# Side-chain swaps in a minibinder against an ImmA/IrrE family metallo-endopeptidase

The starting design was a 63-residue minibinder that laid three helices against a largely helical surface of its target, an ImmA/IrrE family metallo-endopeptidase from Alloscardovia omnicolens. Every structure and binding outcome described here came from computation, not experiment.

Target sequence: MCIVEDTLPGALCGYYDDTQRVIHVDSRLSYRQRRCVLVHELWHAVFHHEPSIHVYACKDELRVRRLTARLLISVDDYKMAELMFDGEPFAMAQELEVTQQVLQDFQSLLKEHSDLCEVEMLGLPVVVA

Starting design: MVRFLASLSPRDRARIRRVMREQRAEMAANGQLSPEKEEIFEEIERYFEEADELAANGGSFNF

Backbone model:
């Protein structure tokens, strides 16, 4: 499995090519974006996800987004950032060193945990150290 | 791959390795860890081991 850093078209930050087993990462990314994209594409590689030409399987992408957010954000760090910035999402994402999307995905996990029994969580506690 | 992973902080590499091990263990416990996925987890683990070694030797590569 390889990683290739190159200029990607448009706003694309990265993708995983399961046929060649290559992770593509945009060479212009900040450190914050690189760590988010790497983790995201590693999960696709673990699961052998093959995107369709027109639509990623929503279930597969949602699973990867949830795992990425759980990996990159701890509950303790999230609570601290929320208190520091009064819930302001741009400042929180910078403090947590993640993208806005990863922060939103984490917030969705917290909301689902409060609304659902533990059995529907990815088989793990919400808090990731 | 190894050089890319070595560019992450040691803390980030350790965190990713720990979570990957936890996910592997959970998939095994739930009967979801096929031999194919197990090989991928082992491959990723080897990349992080090599990246940790490369980063520890980073001062040795400064000529």
């Amino acid at each position: 499995m390889c990683i290739v850093e190159d200029t990607l078209p448009g706003a694309l930050c990265g993708y995983y090519d399961d046929t060649q087993r290559v992770i593509h990462v945009d060479s212009r990314l900040s450190y914050r974006q690189r760590r988010c994209v790497l983790v995201h594409e590693l999960w696709h590689a673990v699961f052998h996800h093959e995107p369709s030409i027109h639509v990623y399987a929503c279930k597969d992408e949602l699973r990867v987004r949830r795992l990425t957010a759980r990996l990159l954000i701890s509950v303790d760090d999230y609570k601290m950032a929320e208190l520091m910035f009064d819930g302001e999402p741009f400042a929180m994402a910078q403090e947590l060193e993640v993208t806005q999307q990863v922060l939103q995905d984490f917030q969705s996990l917290l909301k689902e945990h409060s609304d659902l029994c533990e059995v529907e969580m990815l088989g793990l506690p919400v808090v990731v150290a | 791959m190894v050089r890319f992973l070595a560019s992450l902080s040691p803390r980030d590499r350790a965190r990713i390795r720990r979570v990957m091990r936890e996910q592997r263990a959970e998939m095994a416990a739930n009967g979801q860890l096929s031999p194919e996925k197990e090989e991928i987890f082992e491959e990723i683990e080897r990349y992080f081991e090599e990246a940790d070694e490369l980063a520890a030797n980073g001062g040795s590569f400064n000529f």

On binder helix 1, Phe4 lay among target Ile3, Glu5, Val25, Arg34 and Leu38. Helix 2 ran along a hydrophobic patch formed by target Val39, Leu42, Trp43, Phe47 and Leu71, while its Asp12 paired with target Arg35. Helix 3 reached target Val46, His48, Arg21 and Met1.

## 1. Positions 4, 12, 40 and 47

With p.Phe4Tyr/p.Asp12Gln/p.Ile40Tyr/p.Tyr47Arg, computed binding stayed level, and the starting design remained the parent sequence, the best so far on which each step was built. Binder Tyr4 and Tyr40 gained hydrogen bonds to target Glu5 and Tyr16, respectively. However, the pose shifted, the salt bridge to target Arg35 disappeared and binder position 47 disengaged, so gains and losses may have cancelled.

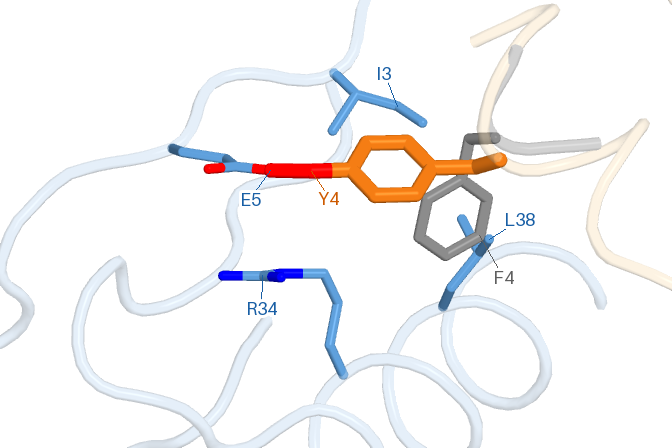
The p.Phe4Tyr swap near target Ile3, Glu5, Arg34 and Leu38, with the old binder overlaid on the new pose (old side chain gray, new orange, target residues blue). Here and below, any dashes link polar atoms that lie close in one sampled model; the discussion ignores those that don't recur across predictions.

## 2. Positions 16, 18, 23 and 40

The swaps p.Ile16Ala/p.Arg18Lys/p.Gln23Tyr/p.Ile40Ala left computed binding about the same and were not kept. The alanines gave up packing against target Val39, Ala45 and His48. Binder Tyr23 perhaps compensated by reaching beyond target Trp43 to Phe47 and Leu67.

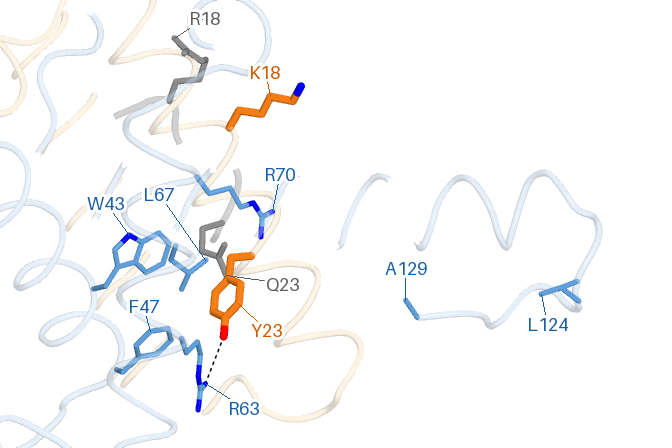
The p.Gln23Tyr and p.Arg18Lys swaps, with target Trp43, Phe47, Arg63, Leu67 and Arg70.

## 3. Position 1

After p.Met1Phe, computed binding went down, and methionine was retained. Binder Met1 had rested against target Met1 and Ile3. The variant could not be placed reliably, so its contacts offered no explanation.

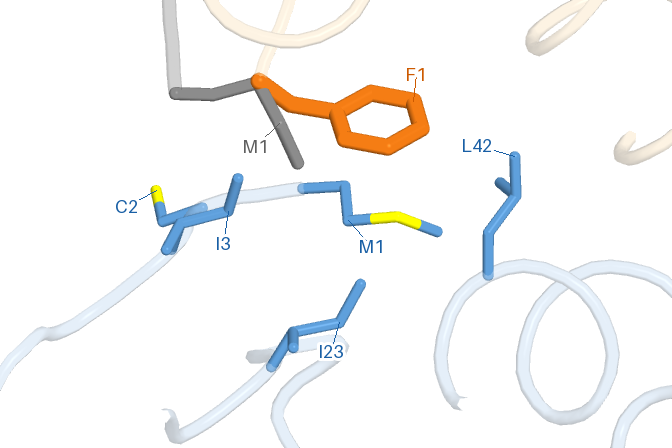
The p.Met1Phe swap beside target Met1, Cys2, Ile3, Ile23 and Leu42.

## 4. Positions 4, 26, 40 and 43

Introducing p.Phe4Met/p.Glu26Asp/p.Ile40Met/p.Glu43Leu made little difference to computed binding, and the parent sequence stood. Both flexible methionines preserved much of the earlier packing. Binder Leu43 lost the salt bridge to target Arg21, a loss that was apparently tolerable or offset by the other swaps.

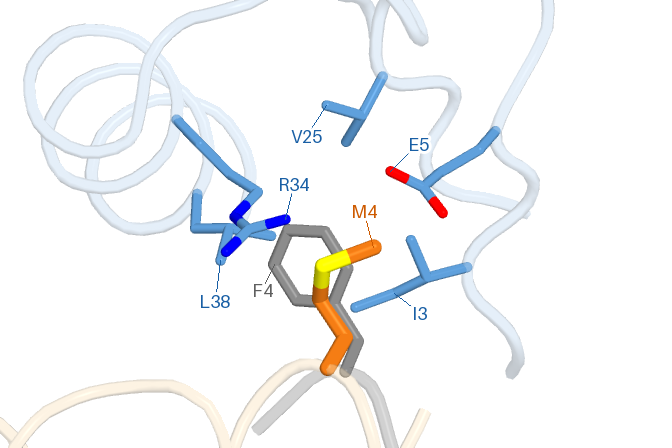
The p.Phe4Met swap among target Ile3, Glu5, Val25, Arg34 and Leu38.

## 5. Position 40

The single swap p.Ile40Thr sent computed binding up sharply, and this variant became the parent sequence. On binder helix 3, isoleucine had touched target Ala45, Val46 and His48. Threonine kept the contact with target Val46 and hydrogen-bonded to His48, while binder Phe41 and Ile44 picked up target Trp43 and Met1, respectively. Carrying both a methyl and a hydroxyl group, threonine probably suited this boundary between nonpolar and polar surface.

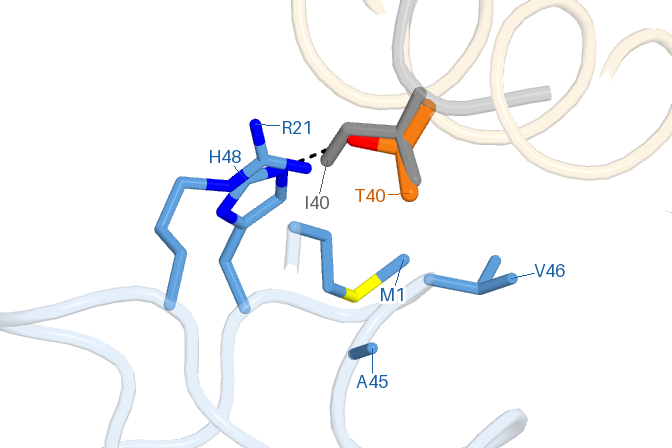
The p.Ile40Thr swap with target Met1, Arg21, Ala45, Val46 and His48.

## 6. Position 27

With p.Met27Asn, computed binding went down, and the swap was discarded. Methionine on binder helix 2 had lain against the ring of target Phe47, which the shorter, polar asparagine only grazed. Loss of that nonpolar contact was the likely cost.

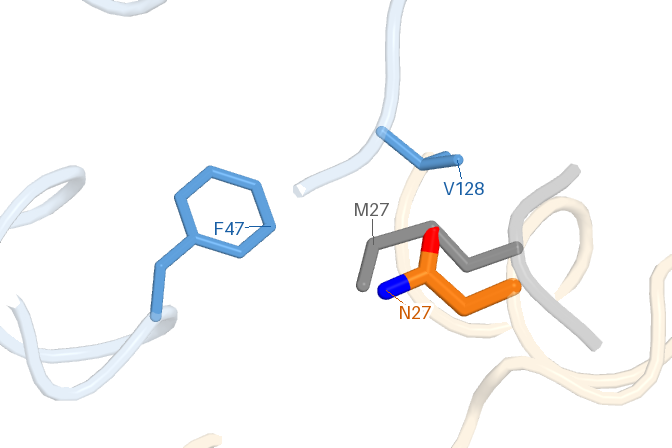
The p.Met27Asn swap near target Phe47 and Val128.

## 7. Positions 4, 12, 36 and 41

The combination p.Phe4Gly/p.Asp12Tyr/p.Glu36Asp/p.Phe41Leu drove computed binding far down and was dropped. Binder Gly4 surrendered nearly all the ring's packing and may have loosened helix 1, since glycine favors helices poorly. Binder Tyr12 replaced the salt bridge to target Arg35 with a hydrogen bond, and binder Leu41 no longer reached target Trp43. These effects could not be separated.

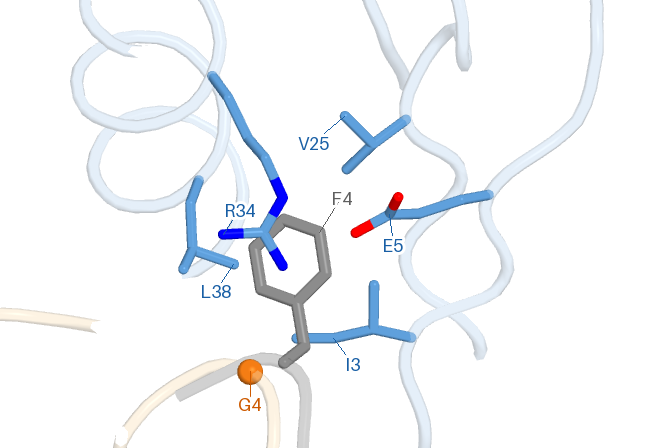
The p.Phe4Gly swap with target Ile3, Glu5, Val25, Arg34 and Leu38.

## 8. Position 11

Following p.Arg11Lys, computed binding held steady, and arginine stayed. Binder Arg11 on helix 2 had formed a salt bridge with target Asp77, whereas lysine found no lasting partner. That bridge therefore seemed to contribute little.

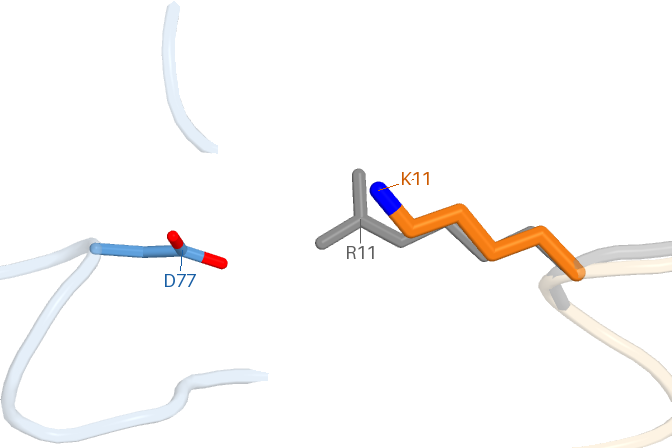
The p.Arg11Lys swap and target Asp77.

## 9. Positions 5, 26, 36 and 43

Under p.Leu5Arg/p.Glu26Met/p.Glu36Ala/p.Glu43Met, computed binding went down, leaving the parent sequence in place. Binder position 5 lost its hydrophobic contact with target Leu38, binder Met43 could not form glutamate's polar links to target Arg21 and the Met1 backbone, and the pose moved. Similar contact losses had been tolerated in step 4, so they did not fully explain the decline.

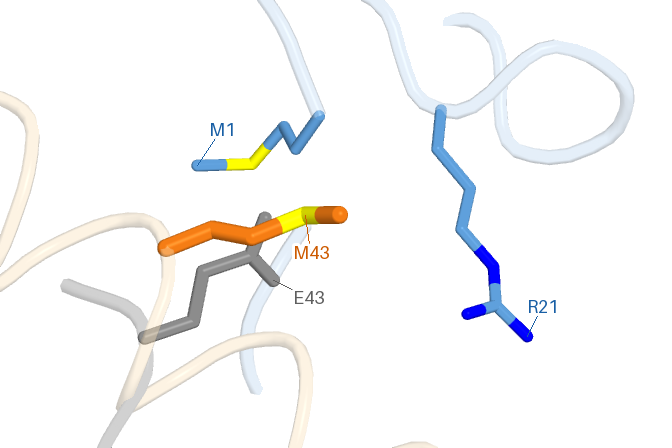
The p.Glu43Met swap beside target Met1 and Arg21.

## 10. Positions 4, 7, 23 and 37

With p.Phe4Gln/p.Ser7Glu/p.Gln23Glu/p.Lys37Gln, computed binding went up, and all four swaps entered the parent sequence. Binder Glu7 paired with target Arg34, despite lying near target Glu5. Binder Glu23 paired with target Arg63 while resting on target Trp43 and Leu67. Binder Gln4 traded broad packing for a hydrogen bond to the backbone of target Ile3, and binder Gln37 stayed on target Phe47. Matching acids to the target's arginines plausibly helped, although no swap was tested alone.

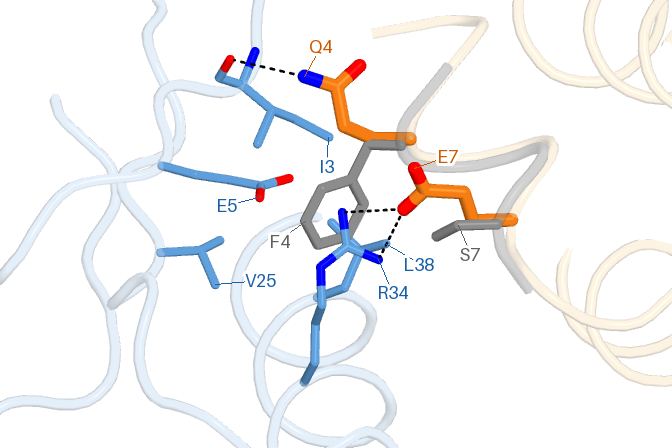
The p.Phe4Gln and p.Ser7Glu swaps with target Ile3, Glu5, Val25, Arg34 and Leu38.

## 11. Positions 4, 11, 15 and 41

The swaps p.Gln4Trp/p.Arg11Asn/p.Arg15Tyr/p.Phe41Tyr brought computed binding down steeply and were rejected. Binder Trp4 regained the contacts phenylalanine once made, so broader packing there did not ensure a better design. Binder helix 2 lost two arginines and its link to target Asp77, and binder Tyr41 lacked the contact with target Trp43. The contacts pointed to no single cause.

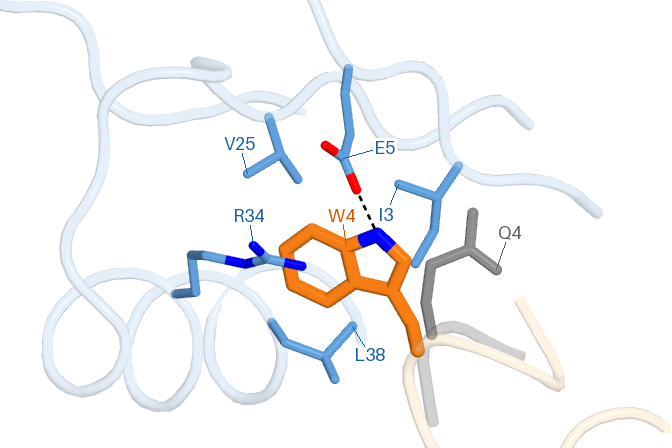
The p.Gln4Trp swap among target Ile3, Glu5, Val25, Arg34 and Leu38.

## 12. Position 34

After p.Ser34Thr, computed binding was essentially unchanged, and serine remained. Neither side chain engaged the target consistently from this binder loop, which fitted the lack of effect.

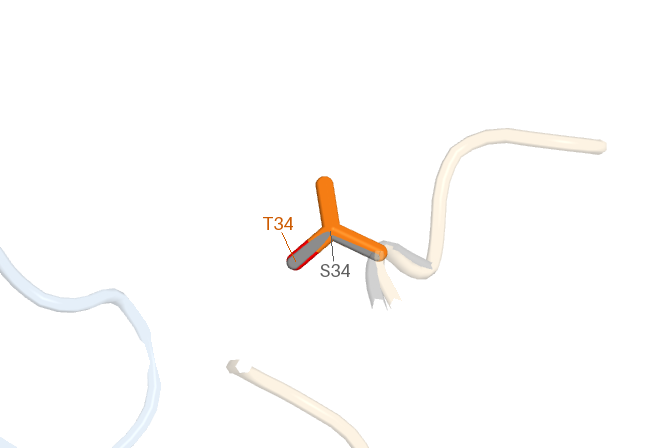
The p.Ser34Thr swap, with no target residue near enough to be drawn.

## 13. Position 27

The swap p.Met27Gln took computed binding down and was not carried forward. Binder Gln27 left target Phe47 and merely brushed target Arg63. Because glutamine is about as long as methionine, this result and step 6 together suggested that the position needed nonpolar character, and that length alone was insufficient.

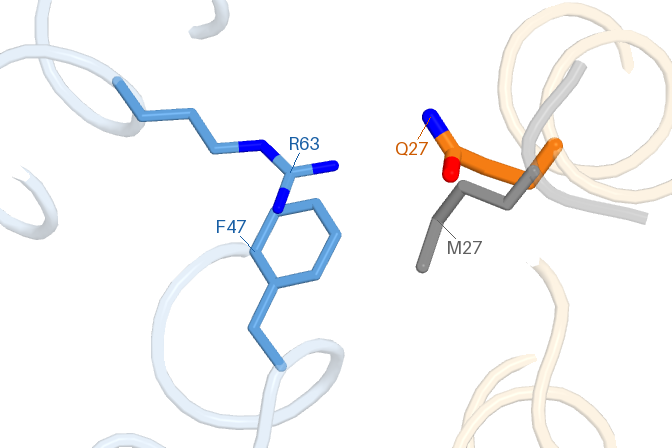
The p.Met27Gln swap near target Phe47 and Arg63.

## 14. Positions 11, 16, 23 and 27

With p.Arg11His/p.Ile16Leu/p.Glu23Trp/p.Met27Ile, computed binding went down by a wide margin, and the parent sequence was kept. Binder Trp23 still covered target Trp43 and Leu67 but lost the salt bridge to target Arg63, and the branched binder Ile27 scarcely met target Phe47. Both losses seemed likelier causes than binder Leu16, which kept the same partners, or binder His11, which lost an apparently dispensable bridge.

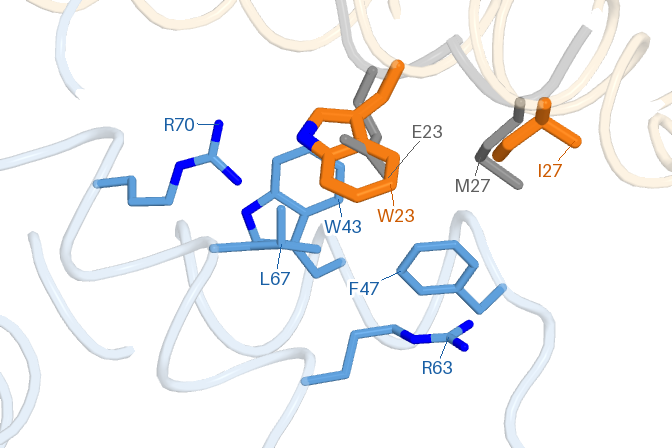
The p.Glu23Trp and p.Met27Ile swaps with target Trp43, Phe47, Arg63, Leu67 and Arg70.

## 15. Positions 19, 20, 47 and 49

The combination p.Val19Tyr/p.Met20Phe/p.Tyr47Asn/p.Glu49Val moved computed binding up and became the parent sequence. Binder Phe20 kept target Leu42 and Trp43 and added Val46 and Leu71. Binder Tyr19 exchanged target Trp43 for Arg70 while staying on Leu71. On binder helix 3, Asn47 released target Met1, and position 49 remained out of contact. The two rings probably covered the hydrophobic patch more fully, though their contribution was not isolated.

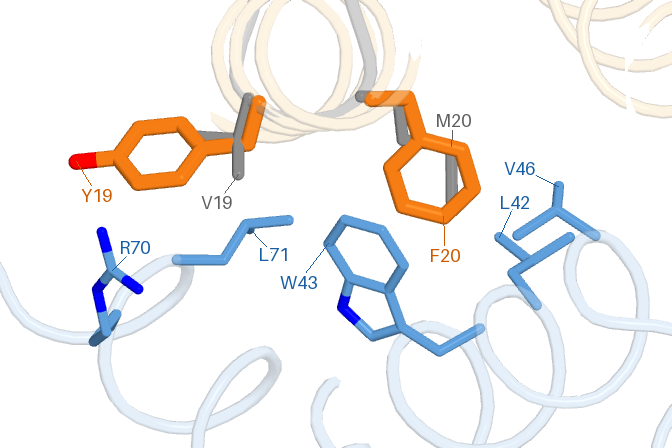
The p.Met20Phe and p.Val19Tyr swaps with target Leu42, Trp43, Val46, Arg70 and Leu71.

## 16. Positions 15, 23, 37 and 43

After p.Arg15Lys/p.Glu23Lys/p.Gln37Asp/p.Glu43Gln, computed binding went down heavily, and none of the swaps was kept. Binder Lys23 put a positive charge where glutamate had paired with target Arg63, and binder Gln43 reduced the salt bridge with target Arg21 to a hydrogen bond. Binder Lys15 and Asp37 lost hydrogen bonds to the backbone of target Leu71 and Phe47, respectively. These polar losses may have added together.

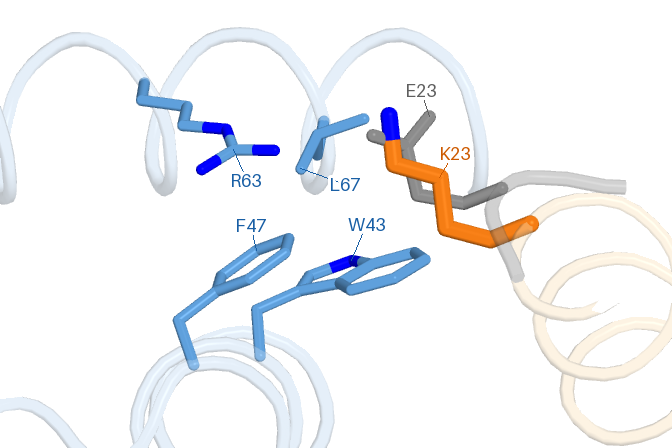
The p.Glu23Lys swap beside target Trp43, Phe47, Arg63 and Leu67.

## The final design and what the target favored

The best design came from step 15, with computed binding far above that of the start. It carried p.Phe4Gln/p.Ser7Glu/p.Val19Tyr/p.Met20Phe/p.Gln23Glu/p.Lys37Gln/p.Ile40Thr/p.Tyr47Asn/p.Glu49Val, and its interface was predicted with confidence.

Final sequence: MVRQLAELSPRDRARIRRYFREERAEMAANGQLSPEQEETFEEIERNFVEADELAANGGSFNF

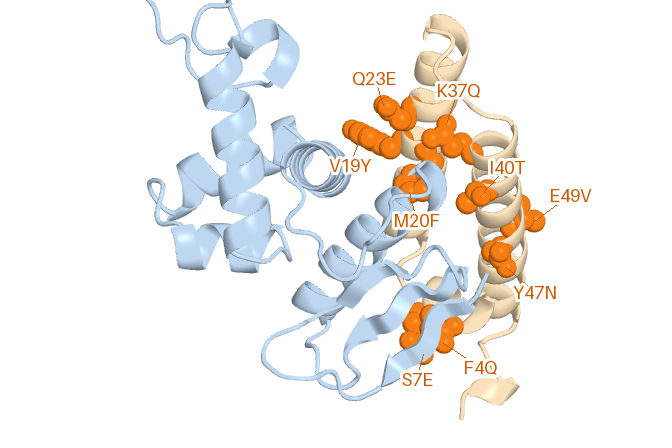
The whole final complex, with the target pale blue, the binder pale orange and side chains that differ from the start as orange spheres.

The predictions favored a hydrophobic binder face bordered by well-matched polar groups. Binder Ile16, Tyr19, Phe20, Phe41 and Ile44 covered the patch around target Leu42, Trp43, Val46 and Leu71. Single swaps gave the clearest preferences: threonine at binder position 40, hydrogen-bonded to target His48; methionine at 27, against target Phe47; and methionine over phenylalanine at 1. Combined swaps gave weaker support for aromatic rings at binder positions 19 and 20 and for glutamates at 7 and 23, facing target Arg34 and Arg63. Evidence for binder Glu43, opposite target Arg21, was mixed.

The predictions disfavored polar amides at binder position 27. Glycine or tryptophan at 4, and lysine or tryptophan at 23, also looked worth avoiding, although each was tested only alongside other swaps.